Researcher: The target is a DUF4406 domain-containing protein from Dysosmobacter welbionis: MKIYLAGRIAGDRKYRAKFREAAKALEGMGHVVLNPATLPDGLTDADYMQICMAMLNAADLAVFLPDYRESRGAMVEWAYCQRIGKDCALYMDMTGGGRQ

The starting design is a 93-residue minibinder: DKEERLREIIEEILEIYRKYGLKDLEISLDDNSILTVSFKHKKTGRRAIIIVPIRPNASVKEFRREFEDFVGGMDADSEEETEDPLEELLEEQ

Folding the sequences together gives this model.
């Protein structure tokens, strides 16, 4: 199935790595992953929103990283999914949160 | 021990399932040790999914906390979708 990844990007210097790790796991399960962390630098915030919403709409399932509640953008996507009835999942990588 | 972590996580899932009266629990594990937990929320009947890579160093305590928060958040979110158009207007101010 097609999966859109959602989670905190703004304020997280390692967002590409965490999105890549989750995408790799989901692709290993046989899914197609629409990963917003692969978008190029240099886009405006409006560009990102338009592209990411299109990815979300195309997906069969929205998968939220554990930090999604810390992100205003991800919480908007969460609320949108609830309103339109899109299936949602939580991705839980429980290695102690602060990996140190 | 990955197998021990898996057993502990499954026990926590069953405890939360019973505690919250969840429905239609399905648990599967793929060849990559990624656990998929699917269930229906009792109030809305909406399907919810948790995807969990099982690792030898997994924190079962953190798993339970995050799982219970996710399930509890679904209870809060099960209030009317049109719960309050006025509330949305107030937030827009």
């Amino acid at each position: 199935m097609k999966i859109y990844l959602a989670g905190r990007i703004a304020g997280d210097r390692k967002y590409r790595a965490k999105f890549r790790e989750a995408a790799k796991a989901l692709e290993g399960m046989g899914h197609v992953v629409l990963n917003p962390a692969t978008l190029p630098d240099g886009l405006t915030d409006a560009d990102y929103m338009q592209i990411c919403m299109a990815m979300l709409n195309a997906a069969d399932l929205a998968v939220f990283l554990p930090d999604y509640r810390e992100s205003r953008g991800a919480m908007v996507e969460w609320a949108y999914c609830q309103r339109i009835g899109k299936d949602c999942a939580l991705y839980m990588d429980m290695t102690g949160g602060g990996r140190q | 021990d990955k197998e021990e972590r898996l057993r502990e996580i499954i026990e926590e899932i069953l405890e939360i399932y019973r505690k919250y009266g969840l429905k239609d629990l399905e648990i599967s594990l793929d060849d990559n040790s990624i656990l998929t937990v699917s269930f229906k929320h009792k109030k809305t009947g909406r399907r919810a999914i948790i995807i969990v890579p099982i690792r030898p160093n997994a924190s079962v305590k953190e798993f339970r906390r995050e799982f219970e928060d996710f399930v509890g958040g679904m209870d809060a979110d099960s209030e009317e979708e049109t719960e309050d158009p006025l509330e949305e207007l107030l937030e827009e101010q």

How does it sit?

Modeller: Every structure and binding outcome here is computed, not measured. The binder's third strand pairs with a target strand, I49 and I51 making backbone hydrogen bonds to target L90 and M92. On the binder's second helix, F63 and E66 rest against target M92, and F70 against target W78 and L90.

Researcher: Is a design with D30S, E62N and E66I better, worse or tied?

Modeller: Tied in the prediction, so the start remains the incumbent. I66 extends its contact from target M92 to P66 and L90, but binder I50 leaves target M92. S30 still only grazes the target, and N62 drifts clear.

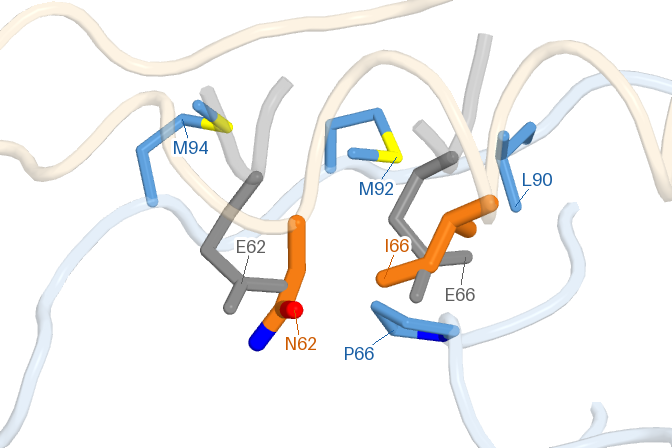
E66I and E62N near target P66, L90, M92 and M94, with old side chains gray, new ones orange and target residues blue. The close-ups each come from a single predicted structure, whose polar contacts are dashed; only those that persist from model to model count as bonds in the text.

Researcher: Is G73D bad news for binding?

Modeller: Neither good nor bad, as modelled. Glycine made no lasting contact, whereas aspartate reaches target Y68, R69 and W78. Binder N32 loses its hydrogen bond to target G28, possibly offsetting that.

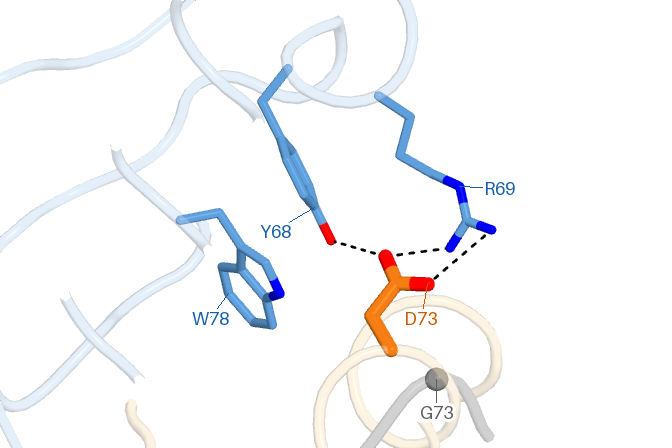
G73D beside target Y68, R69 and W78.

Researcher: Would you keep D69K or drop it?

Modeller: Keep it as the new incumbent; predicted binding improves. Binder residue 69 loses its backbone hydrogen bond to target R69, and lysine hardly touches it, so local contacts don't explain the gain. Farther off, binder N57 gains a backbone bond to target G96.

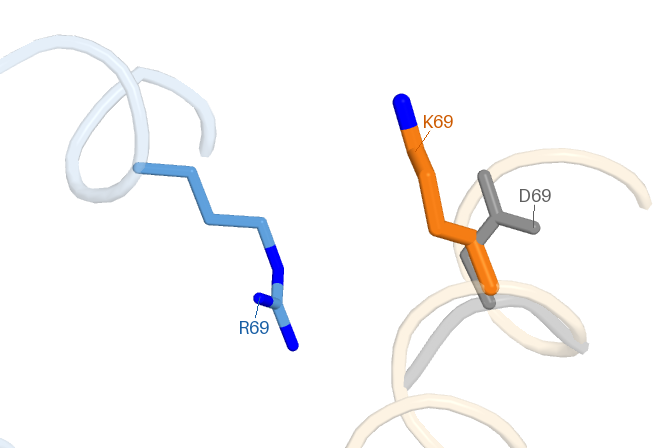
D69K beside target R69.

Researcher: Do P53V, S59D and D77P weaken or strengthen the association?

Modeller: Neither, computationally. Valine supplies the backbone NH that proline lacks and bonds to target M92. However, D59 loses serine's backbone bond to target M94, and P77 has no lasting contact.

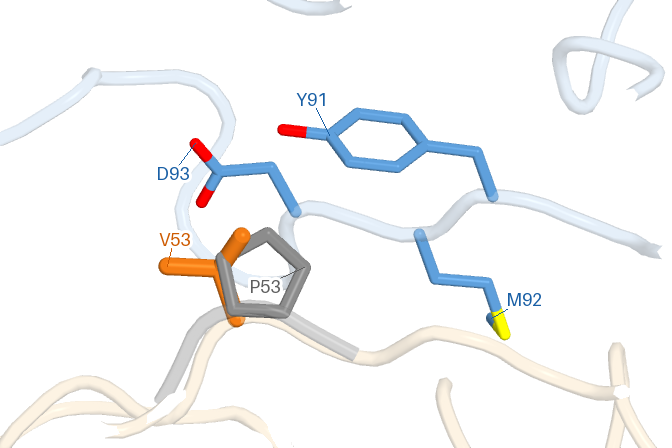
P53V with target Y91, M92 and D93.

Researcher: True or false: A48G, P53V and G73D strengthen binding.

Modeller: True in the model, and this becomes the incumbent. V53 extends the strand pairing, while D73 hydrogen-bonds to target Y68, forms a salt bridge with R69 and lies against W78. G48, like alanine, only brushes target C88. P53V and G73D each appeared in a tie, so the combination may matter.

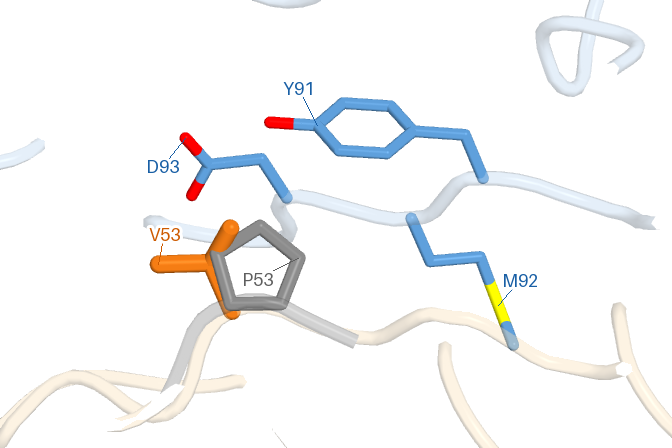
P53V alongside target Y91, M92 and D93.

Researcher: Is the M74L design stronger or weaker than the incumbent?

Modeller: About on par, by prediction. Both side chains lean on target W78, whose ring seems to accept either hydrophobic partner.

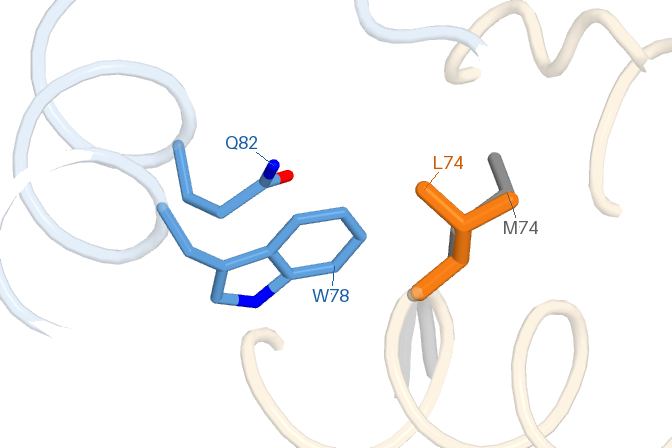
M74L near target W78 and Q82.

Researcher: Better, worse or tie for V52I, R55S and D77H?

Modeller: Predicted worse. I52 adds contact with target M94, and H77 preserves aspartate's contacts. S55 trades a salt bridge with target D93 for a hydrogen bond to the M94 backbone. That lost charge pair is a plausible cause, though not isolated.

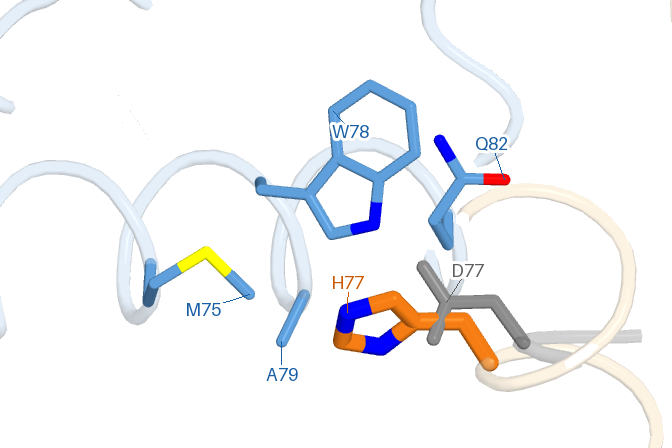
D77H near target M75, W78, A79 and Q82.

Researcher: Are K69N, D77I and E81Q bad news?

Modeller: No, expected binding holds level. N69 still touches target R69, and Q81 loses only a marginal contact. I77 gives up a hydrogen bond to target W78 but still lies against it, suggesting that bond is dispensable.

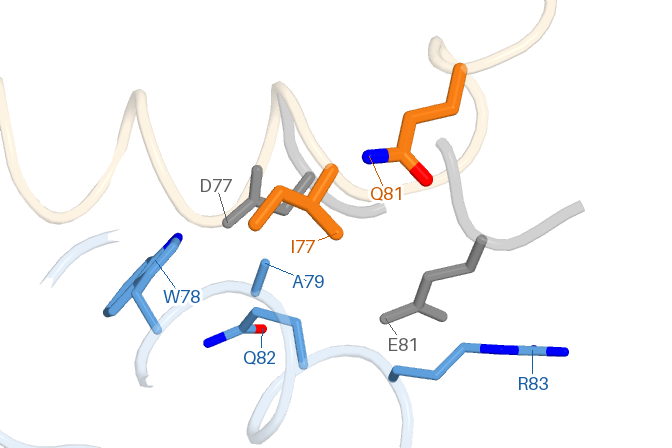
D77I and E81Q near target W78, A79, Q82 and R83.

Researcher: Keep or drop I34V, V53M and M74A?

Modeller: Drop them; modelled binding suffers. M53 adds a backbone bond to target M94, but V34 no longer reaches target A25, and A74 scarcely meets target W78. Shrinking two hydrophobic side chains probably costs more than the bond returns.

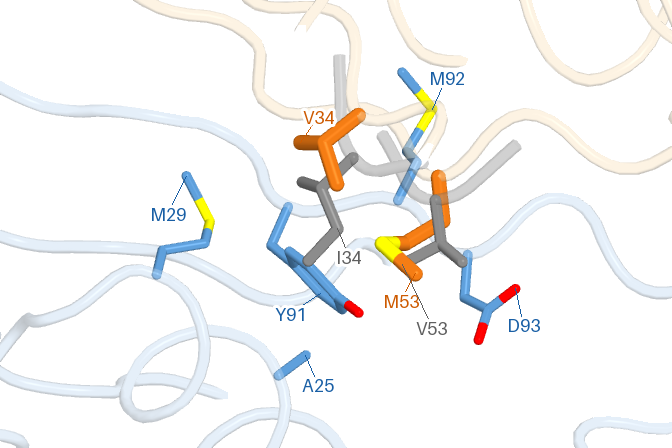
V53M and I34V with target A25, M29, Y91, M92 and D93.

Researcher: Does S78P weaken or strengthen the association?

Modeller: Neither, in the prediction. This binder loop position makes no sustained target contact as serine or proline.

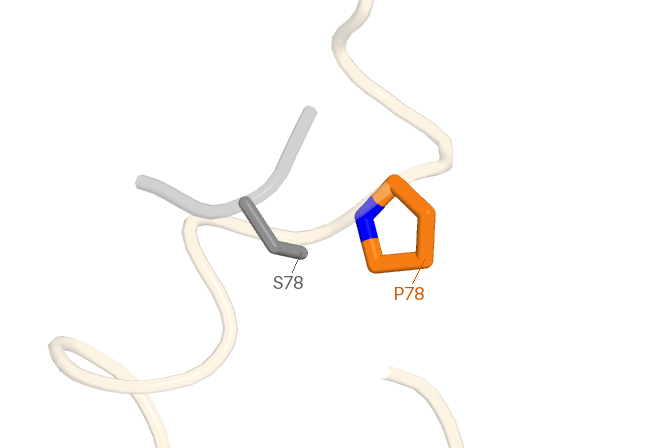
S78P, with the old binder overlaid on the new pose and no target residue close enough to draw.

Researcher: True or false: I51W, R55M and E62M strengthen binding.

Modeller: False; predicted binding gets far weaker. I51 sat against target L26 and Y91. Tryptophan reaches more residues, including target L61 and V63, but binder I49 loses its backbone bond to target C88, so the bulk may disturb the strand pairing. M55 also forfeits the salt bridge to target D93, and M62 leaves target M94.

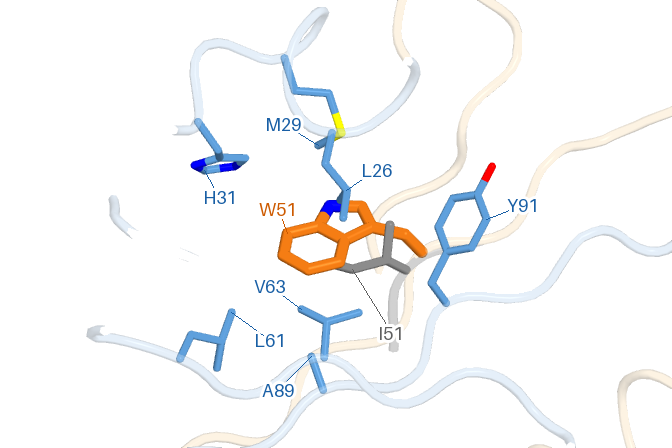
I51W among target L26, M29, L61, V63, A89 and Y91.

Researcher: Stronger or weaker with N32D, R47F and E62D?

Modeller: Weaker, as computed. R47 lay against target D87, an acid that presumably suits arginine better than phenylalanine, which hardly touches it. D32 loses a faint contact with target G28, while D62 stays on target M94.

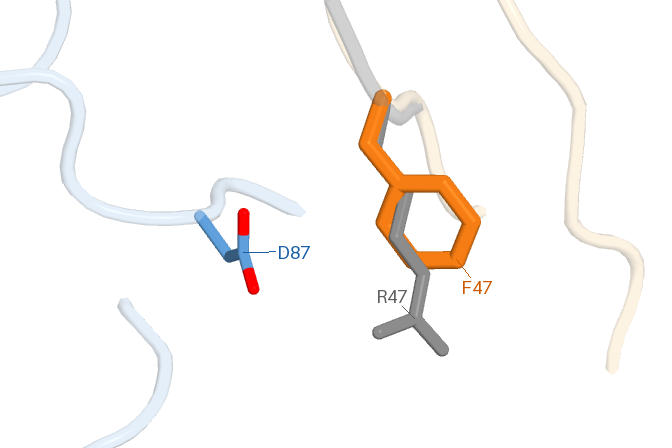
R47F beside target D87.

Researcher: How would you tag N32K, P85A and L89F?

Modeller: Predicted better, making this the incumbent. Where leucine had no lasting contact, F89 settles against target M49, Q50 and M53; methionines are good partners for an aromatic ring. K32 hydrogen-bonds to the backbone of target G28, and A85 grazes target V76. Binder E83 and L86 also gain contacts, so the third helix seems better seated, though no swap earns sole credit.

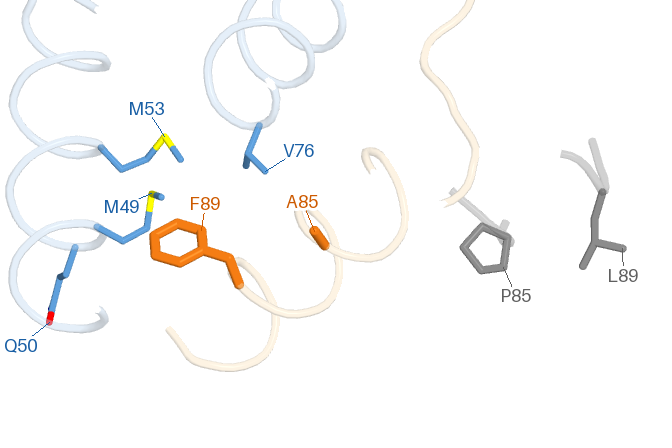
L89F and P85A with target M49, Q50, M53 and V76, the old binder overlaid on the new pose.

Researcher: Are R46L, S59V and A85I bad news?

Modeller: Yes, for modelled binding. V59 gains a backbone bond to target M94, and I85 meets target M75 and V76. But leucine cannot make R46's hydrogen bond to target Q82, and binder E87 loses its salt bridge to target R83. Those polar losses may dominate.

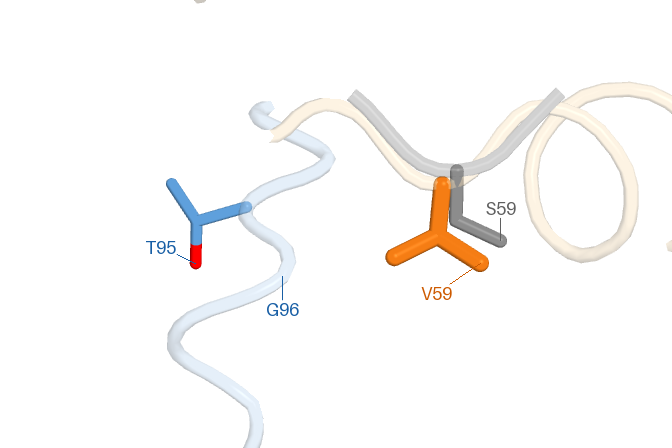
S59V near target T95 and G96.

Researcher: Keep or drop T82A?

Modeller: Either way; predicted binding doesn't shift, so the incumbent stays. Alanine loosens threonine's contact with target M75, which apparently contributes little.

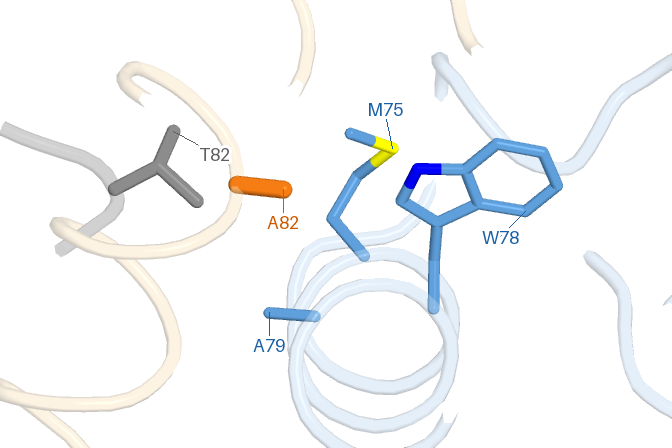
T82A near target M75, W78 and A79, the old binder overlaid on the new pose.

Researcher: Do D73N, E83L and L90I weaken or strengthen the association?

Modeller: They are predicted to weaken it. N73 still makes hydrogen bonds but lacks the charge to pair with target R69. L83 and I90 sit clear of the target, and salt bridges from binder residues 83 and 87 to target R83 vanish. Both arginines probably prefer acidic partners.

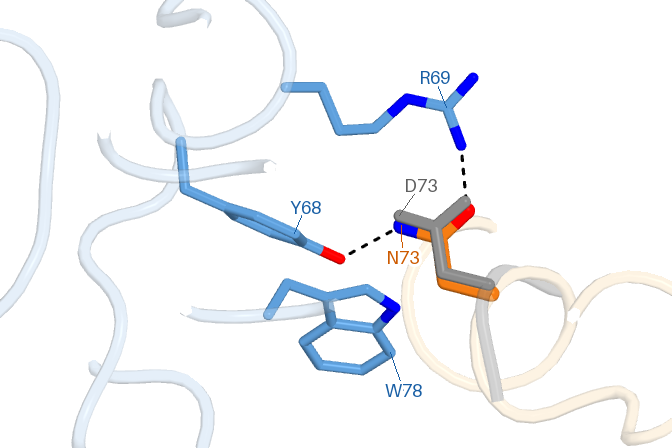
D73N beside target Y68, R69 and W78.

Researcher: True or false: I51L, V53N and F70Y strengthen binding.

Modeller: False; computed binding is essentially unchanged. L51 keeps its backbone bonds but leaves target L26. N53 adds hydrogen bonds to target Y91 and M94, and Y70 retains the ring's contacts while bonding to target C88. Gains and losses may cancel.

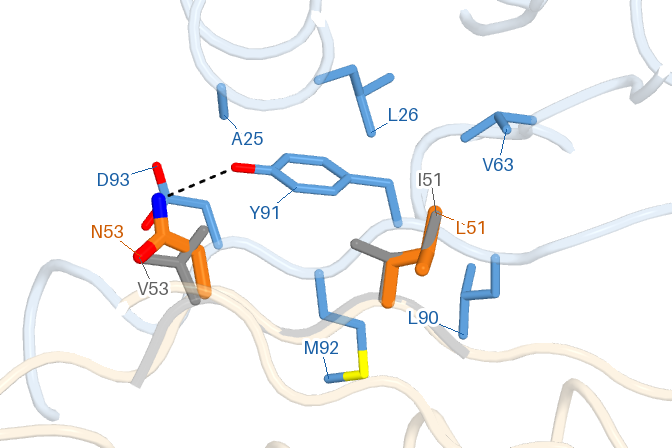
I51L and V53N with target A25, L26, V63, L90, Y91, M92 and D93.

Researcher: Stronger or weaker with I34Y, N57L and F70L?

Modeller: Far weaker, by prediction. Y34 touches target A25 and M29, as isoleucine did, L57 loses the backbone bond to target G96, and L70 no longer reaches target A89. Since tyrosine was tolerated at binder position 70, losing the ring may matter, but any of the three could contribute.

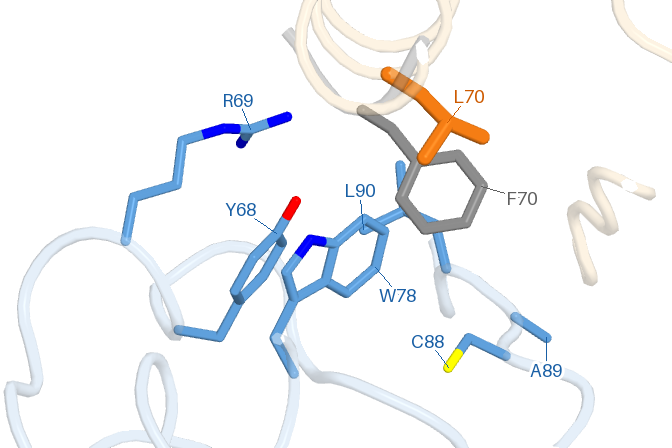
F70L among target Y68, R69, W78, C88, A89 and L90.

Researcher: Better, worse or tie for E3P?

Modeller: A predicted tie. Neither residue engages the target from this spot in the binder's first helix.

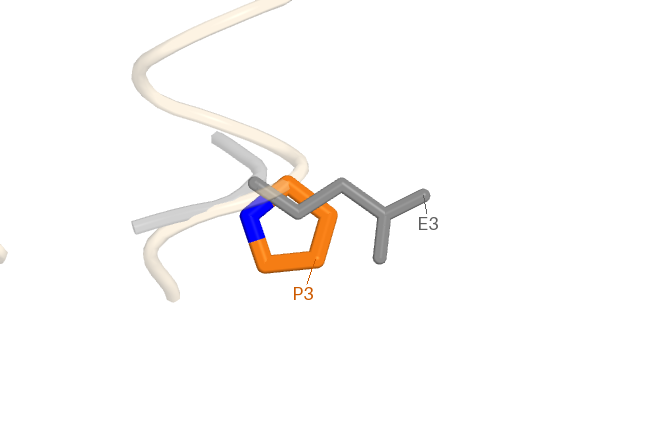
E3P, with no target residue close enough to draw.

Researcher: Which design is best overall?

Modeller: The one carrying N32K, A48G, P53V, D69K, G73D, P85A and L89F, predicted to bind far better than the start, with a confidently modelled interface: DKEERLREIIEEILEIYRKYGLKDLEISLDDKSILTVSFKHKKTGRRGIIIVVIRPNASVKEFRREFEKFVGDMDADSEEETEDALEEFLEEQ

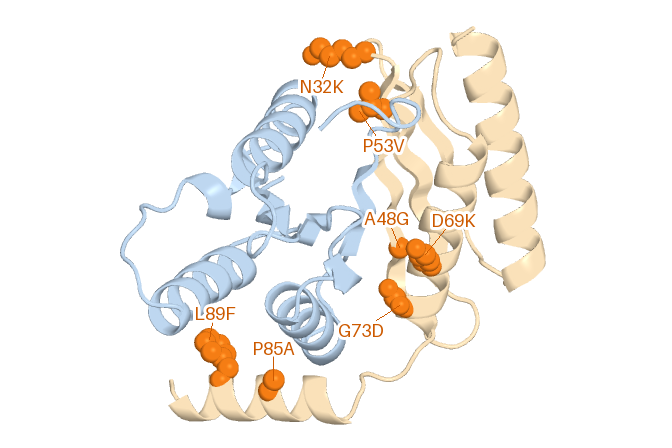
The final complex, target pale blue and binder pale orange, with side chains that differ from the start as orange spheres.

Researcher: What does this target want from a binder?

Modeller: The predictions favor a strand paired with target C88 through M92, with medium-sized aliphatic residues at binder positions 49 and 51 and a backbone NH at 53. Around it, they favor isoleucine at binder 34, an aromatic ring at 70 and methionine or leucine at 74 against target W78, and phenylalanine at 89 against target M49 and M53.

They also favor complementary polar partners: binder D73 for target R69, binder E83 and E87 for target R83, and binder R46, R47 and R55 for target Q82, D87 and D93 respectively.

They disfavor tryptophan at binder 51, shrinking the hydrophobic contacts and removing those charges, though this evidence comes from combined swaps. Extra contacts alone do not ensure better predicted binding.